# Nanobody mutants against a Pseudomonadota toxin

Target, a toxin from Pseudomonadota: MQVSFDSAKSDRNVAERRLPFNLVEQLDWQSAILEEDLRKDYGERRFRVLGFIGSRLHAVVFTPRAGKVHVISLRKANSREVKHYEQAHQP

Starting nanobody (numbered sequentially along the chain): QLQLVESGGGLVQAGGSMRLSCAASGTLDNYSVGWHRQAPGKQRELVAKILLDLTLYDDSVKGRFTISRDNTKNTVYLQMNSLKVEDTAVYYCAAQDPNNPYAVYWGQGTQVTVSS

Predicted complex (target, then binder):
């Protein structure tokens, strides 16, 4: 998987959350949930992914750019997002 | 309710090519559409996914398979080249509306068999 990001934003996320954006390269897309992020008019289409990186569910905001996943934010999923993920994975 | 119908599966010799189609009963605009496969005795796995101009591939098929869509026909394709025996599986398409995450639609599956 090809990922891109702003290095300054990634460095800030390491300082604040200990999560470099290149971790998104390891996201398990097999089980991930993808939603369009319509909370604001960002001037581009943004998407939220709930997916595992290792054993922990993460929330990623990205935009497609030049065929790559351009990462905008990365954090651990909160309890509401975990419930959302579990509901989407029940038959 | 969106309905998906896969077609194009069958028997093919190793090294050959095949194109699968996933026809939808309605628009696929804004849907994330993926091809999944399940080999006998294995778990279902994502093969390829398309969203807008973003395409994502499993490493085992990268460079050999191409996902594409034709929104005028509400159809998503999987072009499979350089087929290997290990590509033998039932192939399913799945569509998820990014604005309704509980609505994931699956097709019935189409069998792909690669003979050596």
């Amino acid at each position: 998987m090809q990922v891109s990001f702003d290095s300054a934003k990634s460095d800030r996320n390491v300082a604040e959350r200990r999560l470099p954006f290149n971790l998104v390269e390891q996201l398990d897309w097999q089980s991930a949930i993808l939603e369009e992020d319509l909370r604001k008019d960002y001037g581009e289409r943004r998407f939220r992914v709930l997916g595992f990186i290792g054993s922990r569910l993460h929330a990623v905001v990205f935009t497609p750019r030049a065929g790559k996943v351009h990462v905008i934010s990365l954090r651990k999923a909160n309890s509401r997002e975990v419930k959302h993920y579990e509901q989407a994975h029940q038959p | 309710q969106l309905q998906l119908v896969e077609s194009g599966g069958g028997l093919v010799q190793a090294g050959g090519s095949m194109r699968l189609s996933c026809a939808a009963s309605g628009t696929l605009d804004n849907y994330s559409v993926g091809w999944h496969r399940q080999a006998p005795g294995k778990q279902r796995e994502l093969v390829a996914k398309i969203l807008l101009d973003l395409t994502l591939y499993d490493d085992s098929v990268k460079g050999r398979f191409t996902i594409s869509r034709d929104n005028t026909k509400n159809t998503v394709y999987l072009q499979m080249n350089s087929l290997k025996v290990e590509d033998t599986a039932v192939y399913y398409c799945a569509a998820q509306d990014p604005n309704n995450p509980y609505a994931v639609y699956w097709g019935q599956g189409t069998q792909v068999t690669v003979s050596s």

All structures and binding effects described here were computed, not measured.

## 1. L51P

Checked L51P in silico; it looked like a downgrade from the starting design. Neither Leu51 nor Pro51, in the binder's CDR2, gave a reliably modelled complex, so contacts could not explain the difference. Proline removes a backbone NH and restricts the chain, which may have distorted the loop. The starting design remained the running best.

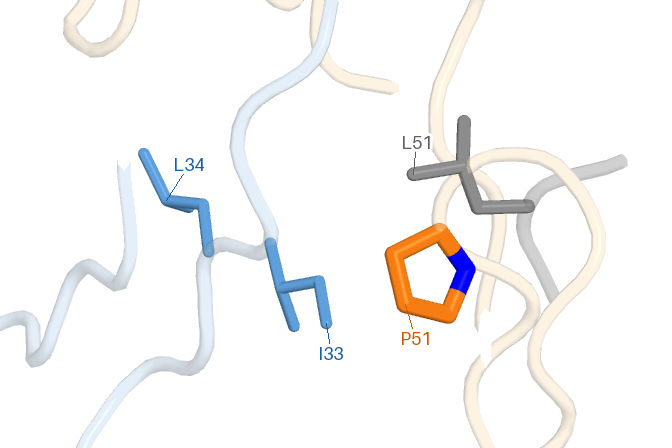
L51P near target Ile33 and Leu34, with the old binder laid onto the new pose, the old side chain in gray, the new one in orange and target residues in blue. The close-ups each come from a single predicted structure, whose polar contacts are dashed; the text follows the consensus of the predictions, so the two can differ.

## 2. P98V

The P98V mutant was predicted to bind far more strongly. Where the starting design had no dependable placement, Val98 in the binder's CDR3 sat against target Leu34, Glu36 and Phe47 and formed a backbone-to-backbone hydrogen bond with Glu36. Valine has the amide NH that proline lacks and favors an extended backbone, so it probably helped both by pairing with the target strand and by covering nonpolar side chains. This mutant became the running best.

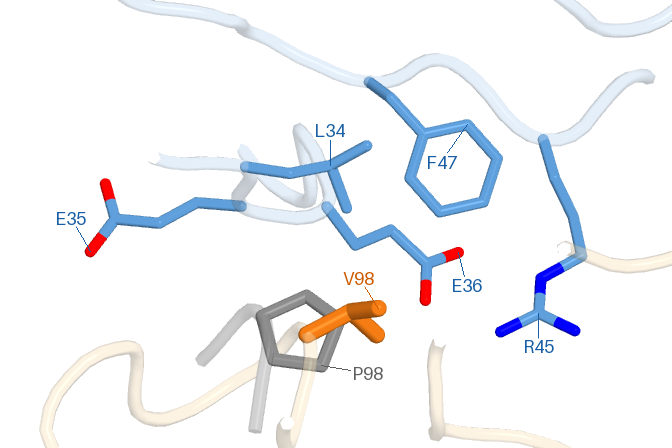
P98V with target Leu34, Glu35, Glu36, Arg45 and Phe47.

## 3. D29S

Predicted affinity class for D29S: essentially unaltered. In the binder's CDR1, Asp29 and Ser29 each hydrogen-bonded to target Arg45 through their backbone. The bond did not use the carboxylate, which may be why removing the charge mattered so little. The mutation was not kept.

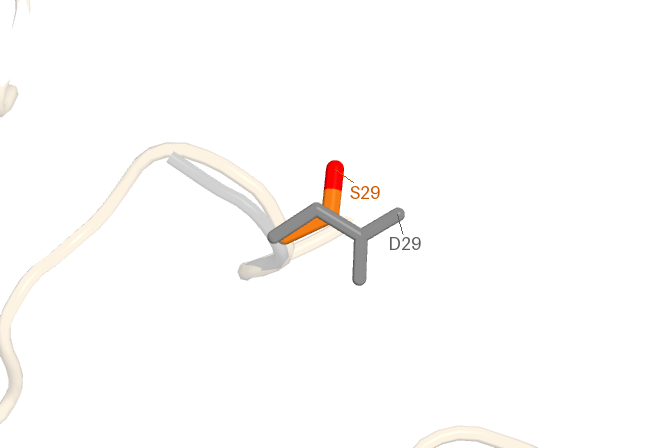
D29S, with no target residue close enough to be drawn.

## 4. D53L

Carrying D53L, the binder formed a modelled interaction with the target that was weaker than that of the running best. Asp53 in CDR2 had brushed target Pro64, Ala66 and Gly67, while Leu53 only grazed Gly67. The leucine apparently found nowhere to bury itself beside this target loop, where a polar side chain may be more at home. Asp53 stayed.

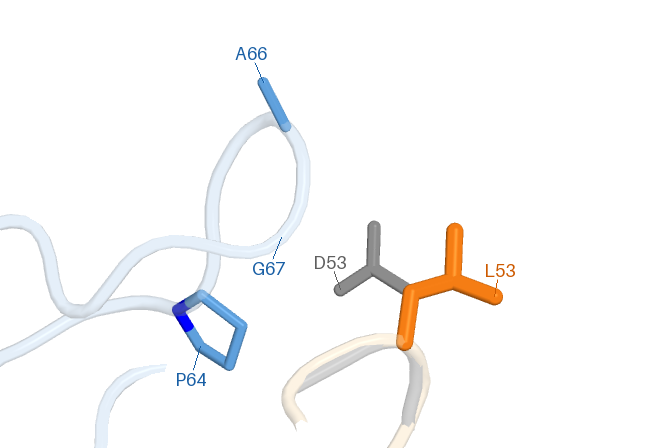
D53L with target Pro64, Ala66 and Gly67.

## 5. L51F

The prediction for L51F was that binding would be largely untouched. Binder Leu51 lay against target Leu34, Phe47 and Phe62, and Phe51 kept Leu34 and Phe47. Elsewhere, the backbone hydrogen bonds from binder Asp29 to target Arg45 and from binder Leu46 to target Gln30 disappeared, as did the packing of binder Val98 against target Glu36. The hydrophobic patch seemed to accept a nonpolar ring, though the contacts did not explain why those losses cost so little. Leu51 was retained.

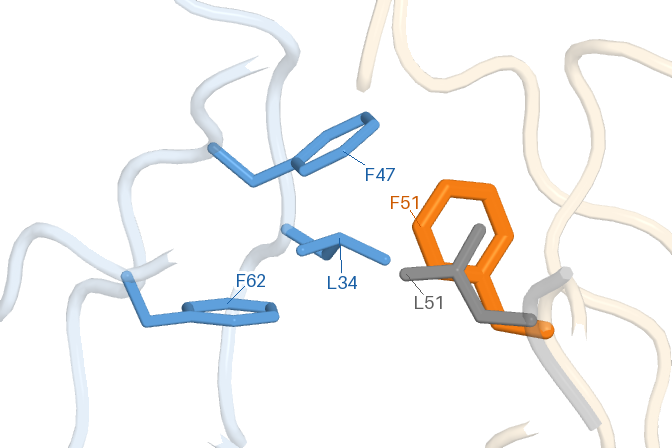
L51F with target Leu34, Phe47 and Phe62.

## 6. L54V

With L54V applied to the binder, predicted binding went up. Leu54 in CDR2 had contacted target Phe62, Lys68 and Val69, whereas Val54 rested on Pro64, Gly67 and Lys68. The shorter, branched side chain may have fitted this turn of the target chain more comfortably while staying nonpolar. L54V joined P98V in the running best.

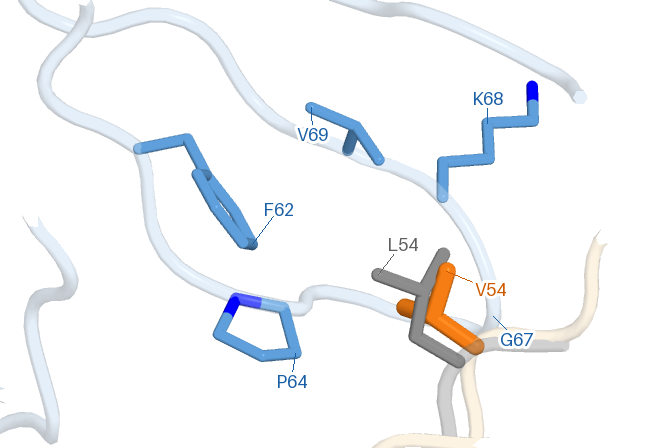
L54V with target Phe62, Pro64, Gly67, Lys68 and Val69.

## 7. Q96M

Checked Q96M in silico; it looked like a major downgrade. Gln96 in the binder's CDR3 had only skimmed target Leu34, and Met96 made fuller contact with it, so the packing did not account for the loss. Methionine cannot reproduce the hydrogen bonding of glutamine's amide, which may have mattered more than added nonpolar surface. Gln96 stayed.

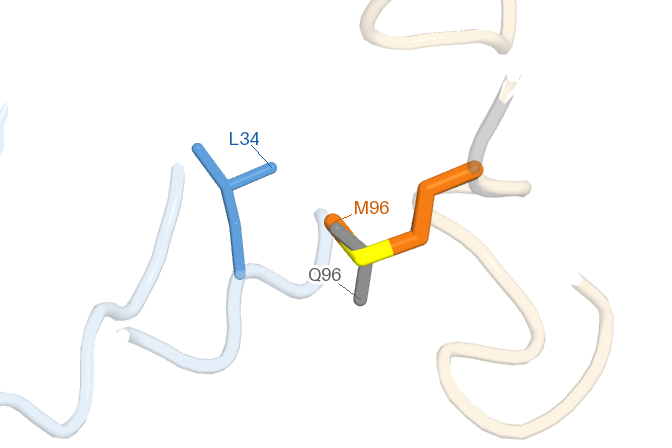
Q96M with target Leu34.

## 8. V54Q

The V54Q mutant was expected to bind far less strongly. Binder Val54 had nestled against target Pro64, Gly67 and Lys68, but with Gln54 the nanobody could no longer be placed reliably. A longer side chain ending in a polar amide was probably a poor match for a site that had accepted leucine and valine. The running best was unchanged.

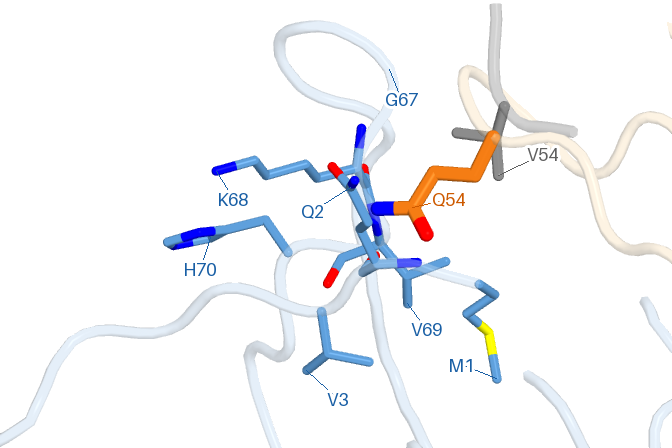
V54Q laid onto the earlier design's pose, with target Met1 to Val3 and Gly67 to His70.

## 9. P101A

Computed affinity class for P101A: about the same. Pro101 and Ala101 in the binder's CDR3 both touched target Ile33 and Glu35, and binder framework residue Leu46 picked up a contact with target Trp29. The proline ring seemed dispensable, since a methyl group reached the same neighbors. The mutation was not carried forward.

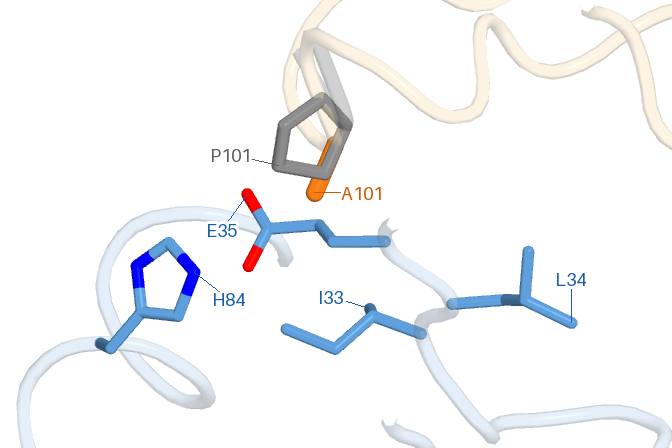
P101A with target Ile33, Leu34, Glu35 and His84.

## 10. D29G

Carrying D29G, the binder formed a predicted interaction that roughly matched that of the running best. Binder Gly29 preserved the backbone hydrogen bond to target Arg45 with no side chain at all. Together with D29S, this suggested that the position contributed through its main chain. Asp29 was left in place.

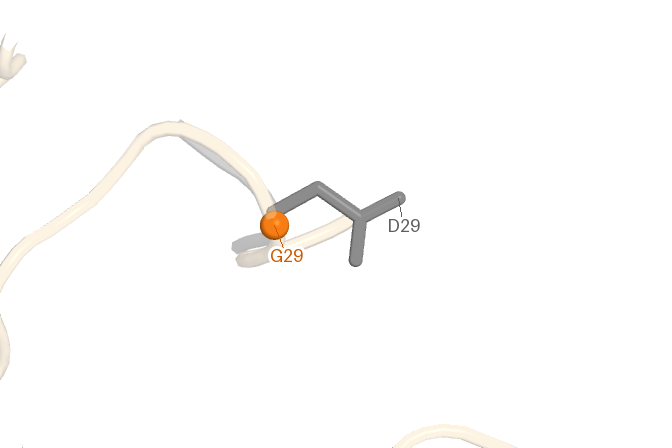
D29G, with no target residue near enough to appear.

## 11. V54D

The prediction for V54D was that binding would be severely compromised. The packing of binder Val54 against target Pro64, Gly67 and Lys68 gave way to a complex too uncertain to interpret. Target Lys68 might have seemed a partner for aspartate, but a carboxylate is costly to strip of water. As with glutamine, the likeliest reading was that the site preferred a nonpolar group. Val54 stayed.

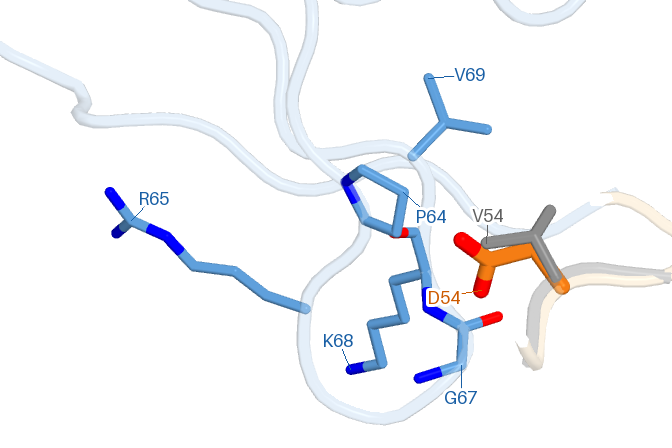
V54D laid onto the earlier design's pose, with target Pro64, Arg65, Gly67, Lys68 and Val69.

## 12. L56I

With L56I applied, computed binding went up. Leu56 in the binder's CDR2 had leaned on target Trp29, and Ile56 reached both Trp29 and Met1. Binder Leu46 also came against target Trp29, while binder Val54 lost touch with target Gly67. Moving the branch closer to the backbone may have improved the nonpolar fit around the tryptophan. The Leu46 contact alone was an unlikely cause, having also appeared with P101A to no benefit. L56I was added to the running best.

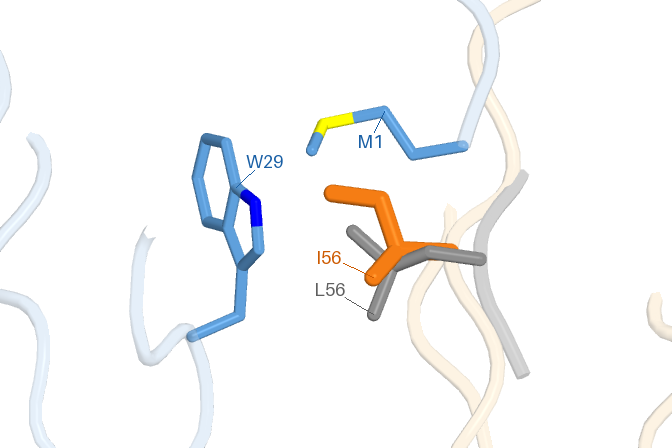
L56I with target Met1 and Trp29.

## 13. D97L

Checked D97L in silico; it looked like a step down. Neither Asp97 nor Leu97 in the binder's CDR3 held a consistent contact with the target. Binder Val54 regained target Gly67 and binder Asp58 gained a hydrogen bond to target Gln30, so the interface offered no explanation. Aspartate may have supported the loop's shape or suited a solvent-facing position, and it was retained.

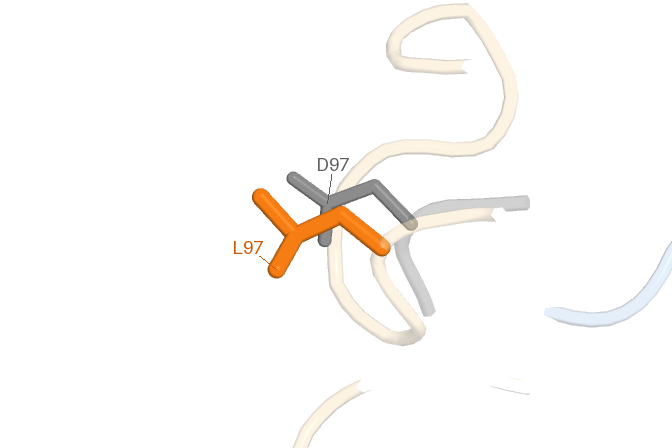
D97L, with no target residue within drawing range.

## 14. P101L

The P101L mutant was predicted to bind more strongly. Binder Leu101 kept proline's contacts with target Ile33 and Glu35 and extended to Ala88 on a target helix. Because alanine here had made little difference, the gain probably came from leucine's reach between strand and helix rather than from removing proline. P101L entered the running best.

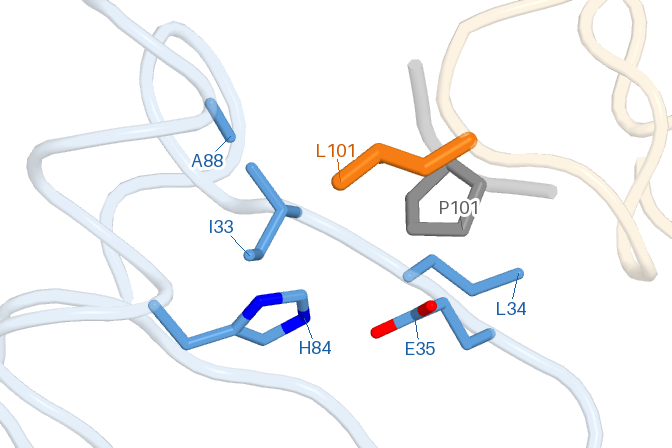
P101L with target Ile33, Leu34, Glu35, His84 and Ala88.

## 15. S32F/N99R

Predicted affinity class for S32F/N99R: improved. In the binder's CDR1, Ser32 had made no lasting contact, whereas Phe32 lay against target Trp29 and Leu34. In CDR3, Asn99 had hydrogen-bonded to target Glu36. Arg99 instead formed a salt bridge with that glutamate and ran alongside it and target Leu38, although it also brought its positive charge near target Arg45.

Both the aromatic cover and the charge pairing were plausible benefits, but neither mutation was tried alone, so the credit could not be divided. Both were carried forward.

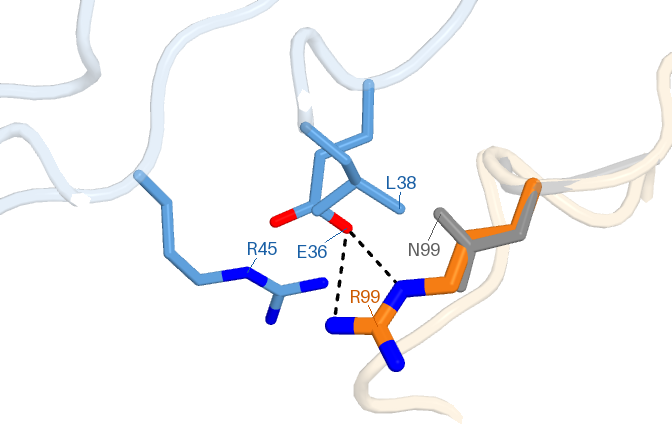
N99R with target Glu36, Leu38 and Arg45.

## 16. L51Y

Carrying L51Y, the binder formed a modelled interaction far weaker than that of the running best. Binder Leu51 had covered target Leu34, Phe47 and Phe62, and Tyr51 left no trustworthy binding arrangement. Phenylalanine had been tolerated, which pointed to the hydroxyl as too polar or too bulky for this patch. That comparison came from an earlier background, however, and mutations kept since then might have left less room for any ring. Leu51 stayed.

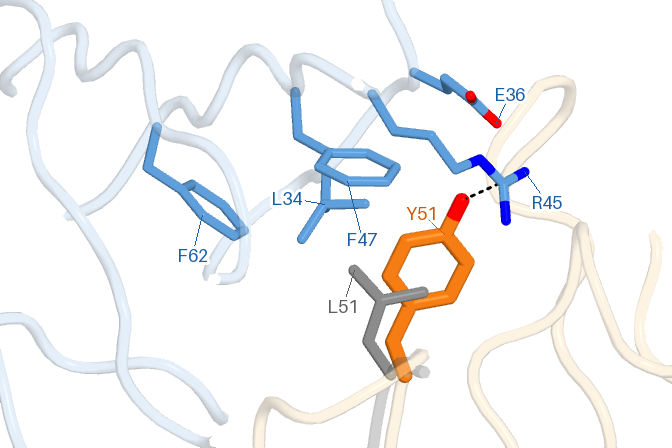
L51Y with target Leu34, Glu36, Arg45, Phe47 and Phe62.

## 17. F32L/L101N

With F32L/L101N applied, predicted binding went down. Binder Leu32 still met target Leu34 but lost phenylalanine's contact with Trp29. Binder Leu101 had by now been resting on target Glu35 and Ala88; Asn101 stayed against Glu35 and hydrogen-bonded to it, but no longer reached Ala88.

Elsewhere, binder Lys49 gained a hydrogen bond to the backbone of target Trp29, binder Gln96 lost one to the backbone of target Leu34, and binder Tyr102 parted from target Ala88. The new polar contacts apparently did not repay these losses, though the effect could not be assigned to either mutation alone. Neither was kept.

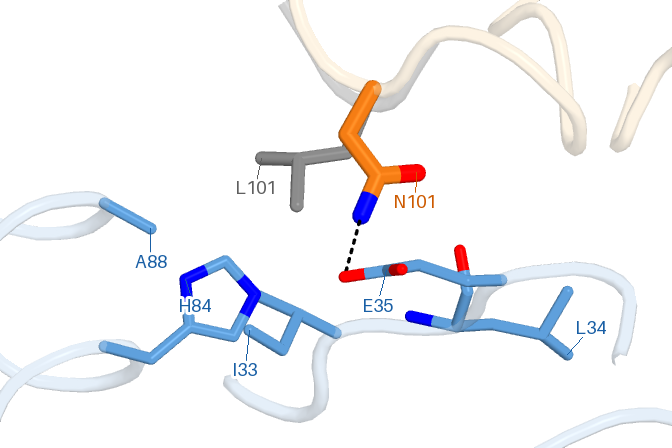
L101N with target Ile33, Leu34, Glu35, His84 and Ala88.

## Overall best design

Mutant 15 ranked highest. It carried S32F/L54V/L56I/P98V/N99R/P101L, had a confidently modelled interface, and was predicted to bind far better than the starting design.

Final sequence: QLQLVESGGGLVQAGGSMRLSCAASGTLDNYFVGWHRQAPGKQRELVAKILLDVTIYDDSVKGRFTISRDNTKNTVYLQMNSLKVEDTAVYYCAAQDVRNLYAVYWGQGTQVTVSS

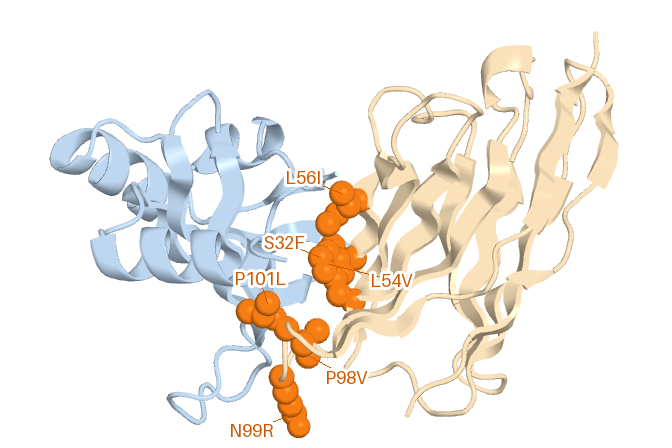
The whole final complex, with the target in pale blue, the binder in pale orange and the side chains that differ from the start as orange spheres.

## What this target wants from a binder

The predictions favored nonpolar cover for the target surface formed by Trp29, Leu34, Phe47 and Phe62. Binder Leu51 and Val98 carried much of it, with Val98 also pairing its backbone with target Glu36. Around them, the preferred binder residues were hydrophobes sized to their sites: a compact Val54 by target Pro64 and Lys68, a branched Ile56 by target Met1 and Trp29, and a Leu101 long enough to reach target Ala88. On the binder, an aromatic Phe32 and a positively charged Arg99 were favored as a pair.

The predictions also favored keeping binder Asp53, Gln96 and Asp97 over the hydrophobic replacements tried. In the final model, the first two hydrogen-bonded to the target backbone at Gly67 and Leu34, respectively. Binder position 29 worked through its main chain and accepted aspartate, serine or glycine. Binder Asn30, Leu46, Leu52 and Tyr102 also made contacts but were not varied.

The binder choices to avoid, according to the predictions, were proline at 51 or 98, tyrosine at 51, glutamine or aspartate at 54, and leucine at 32 combined with asparagine at 101.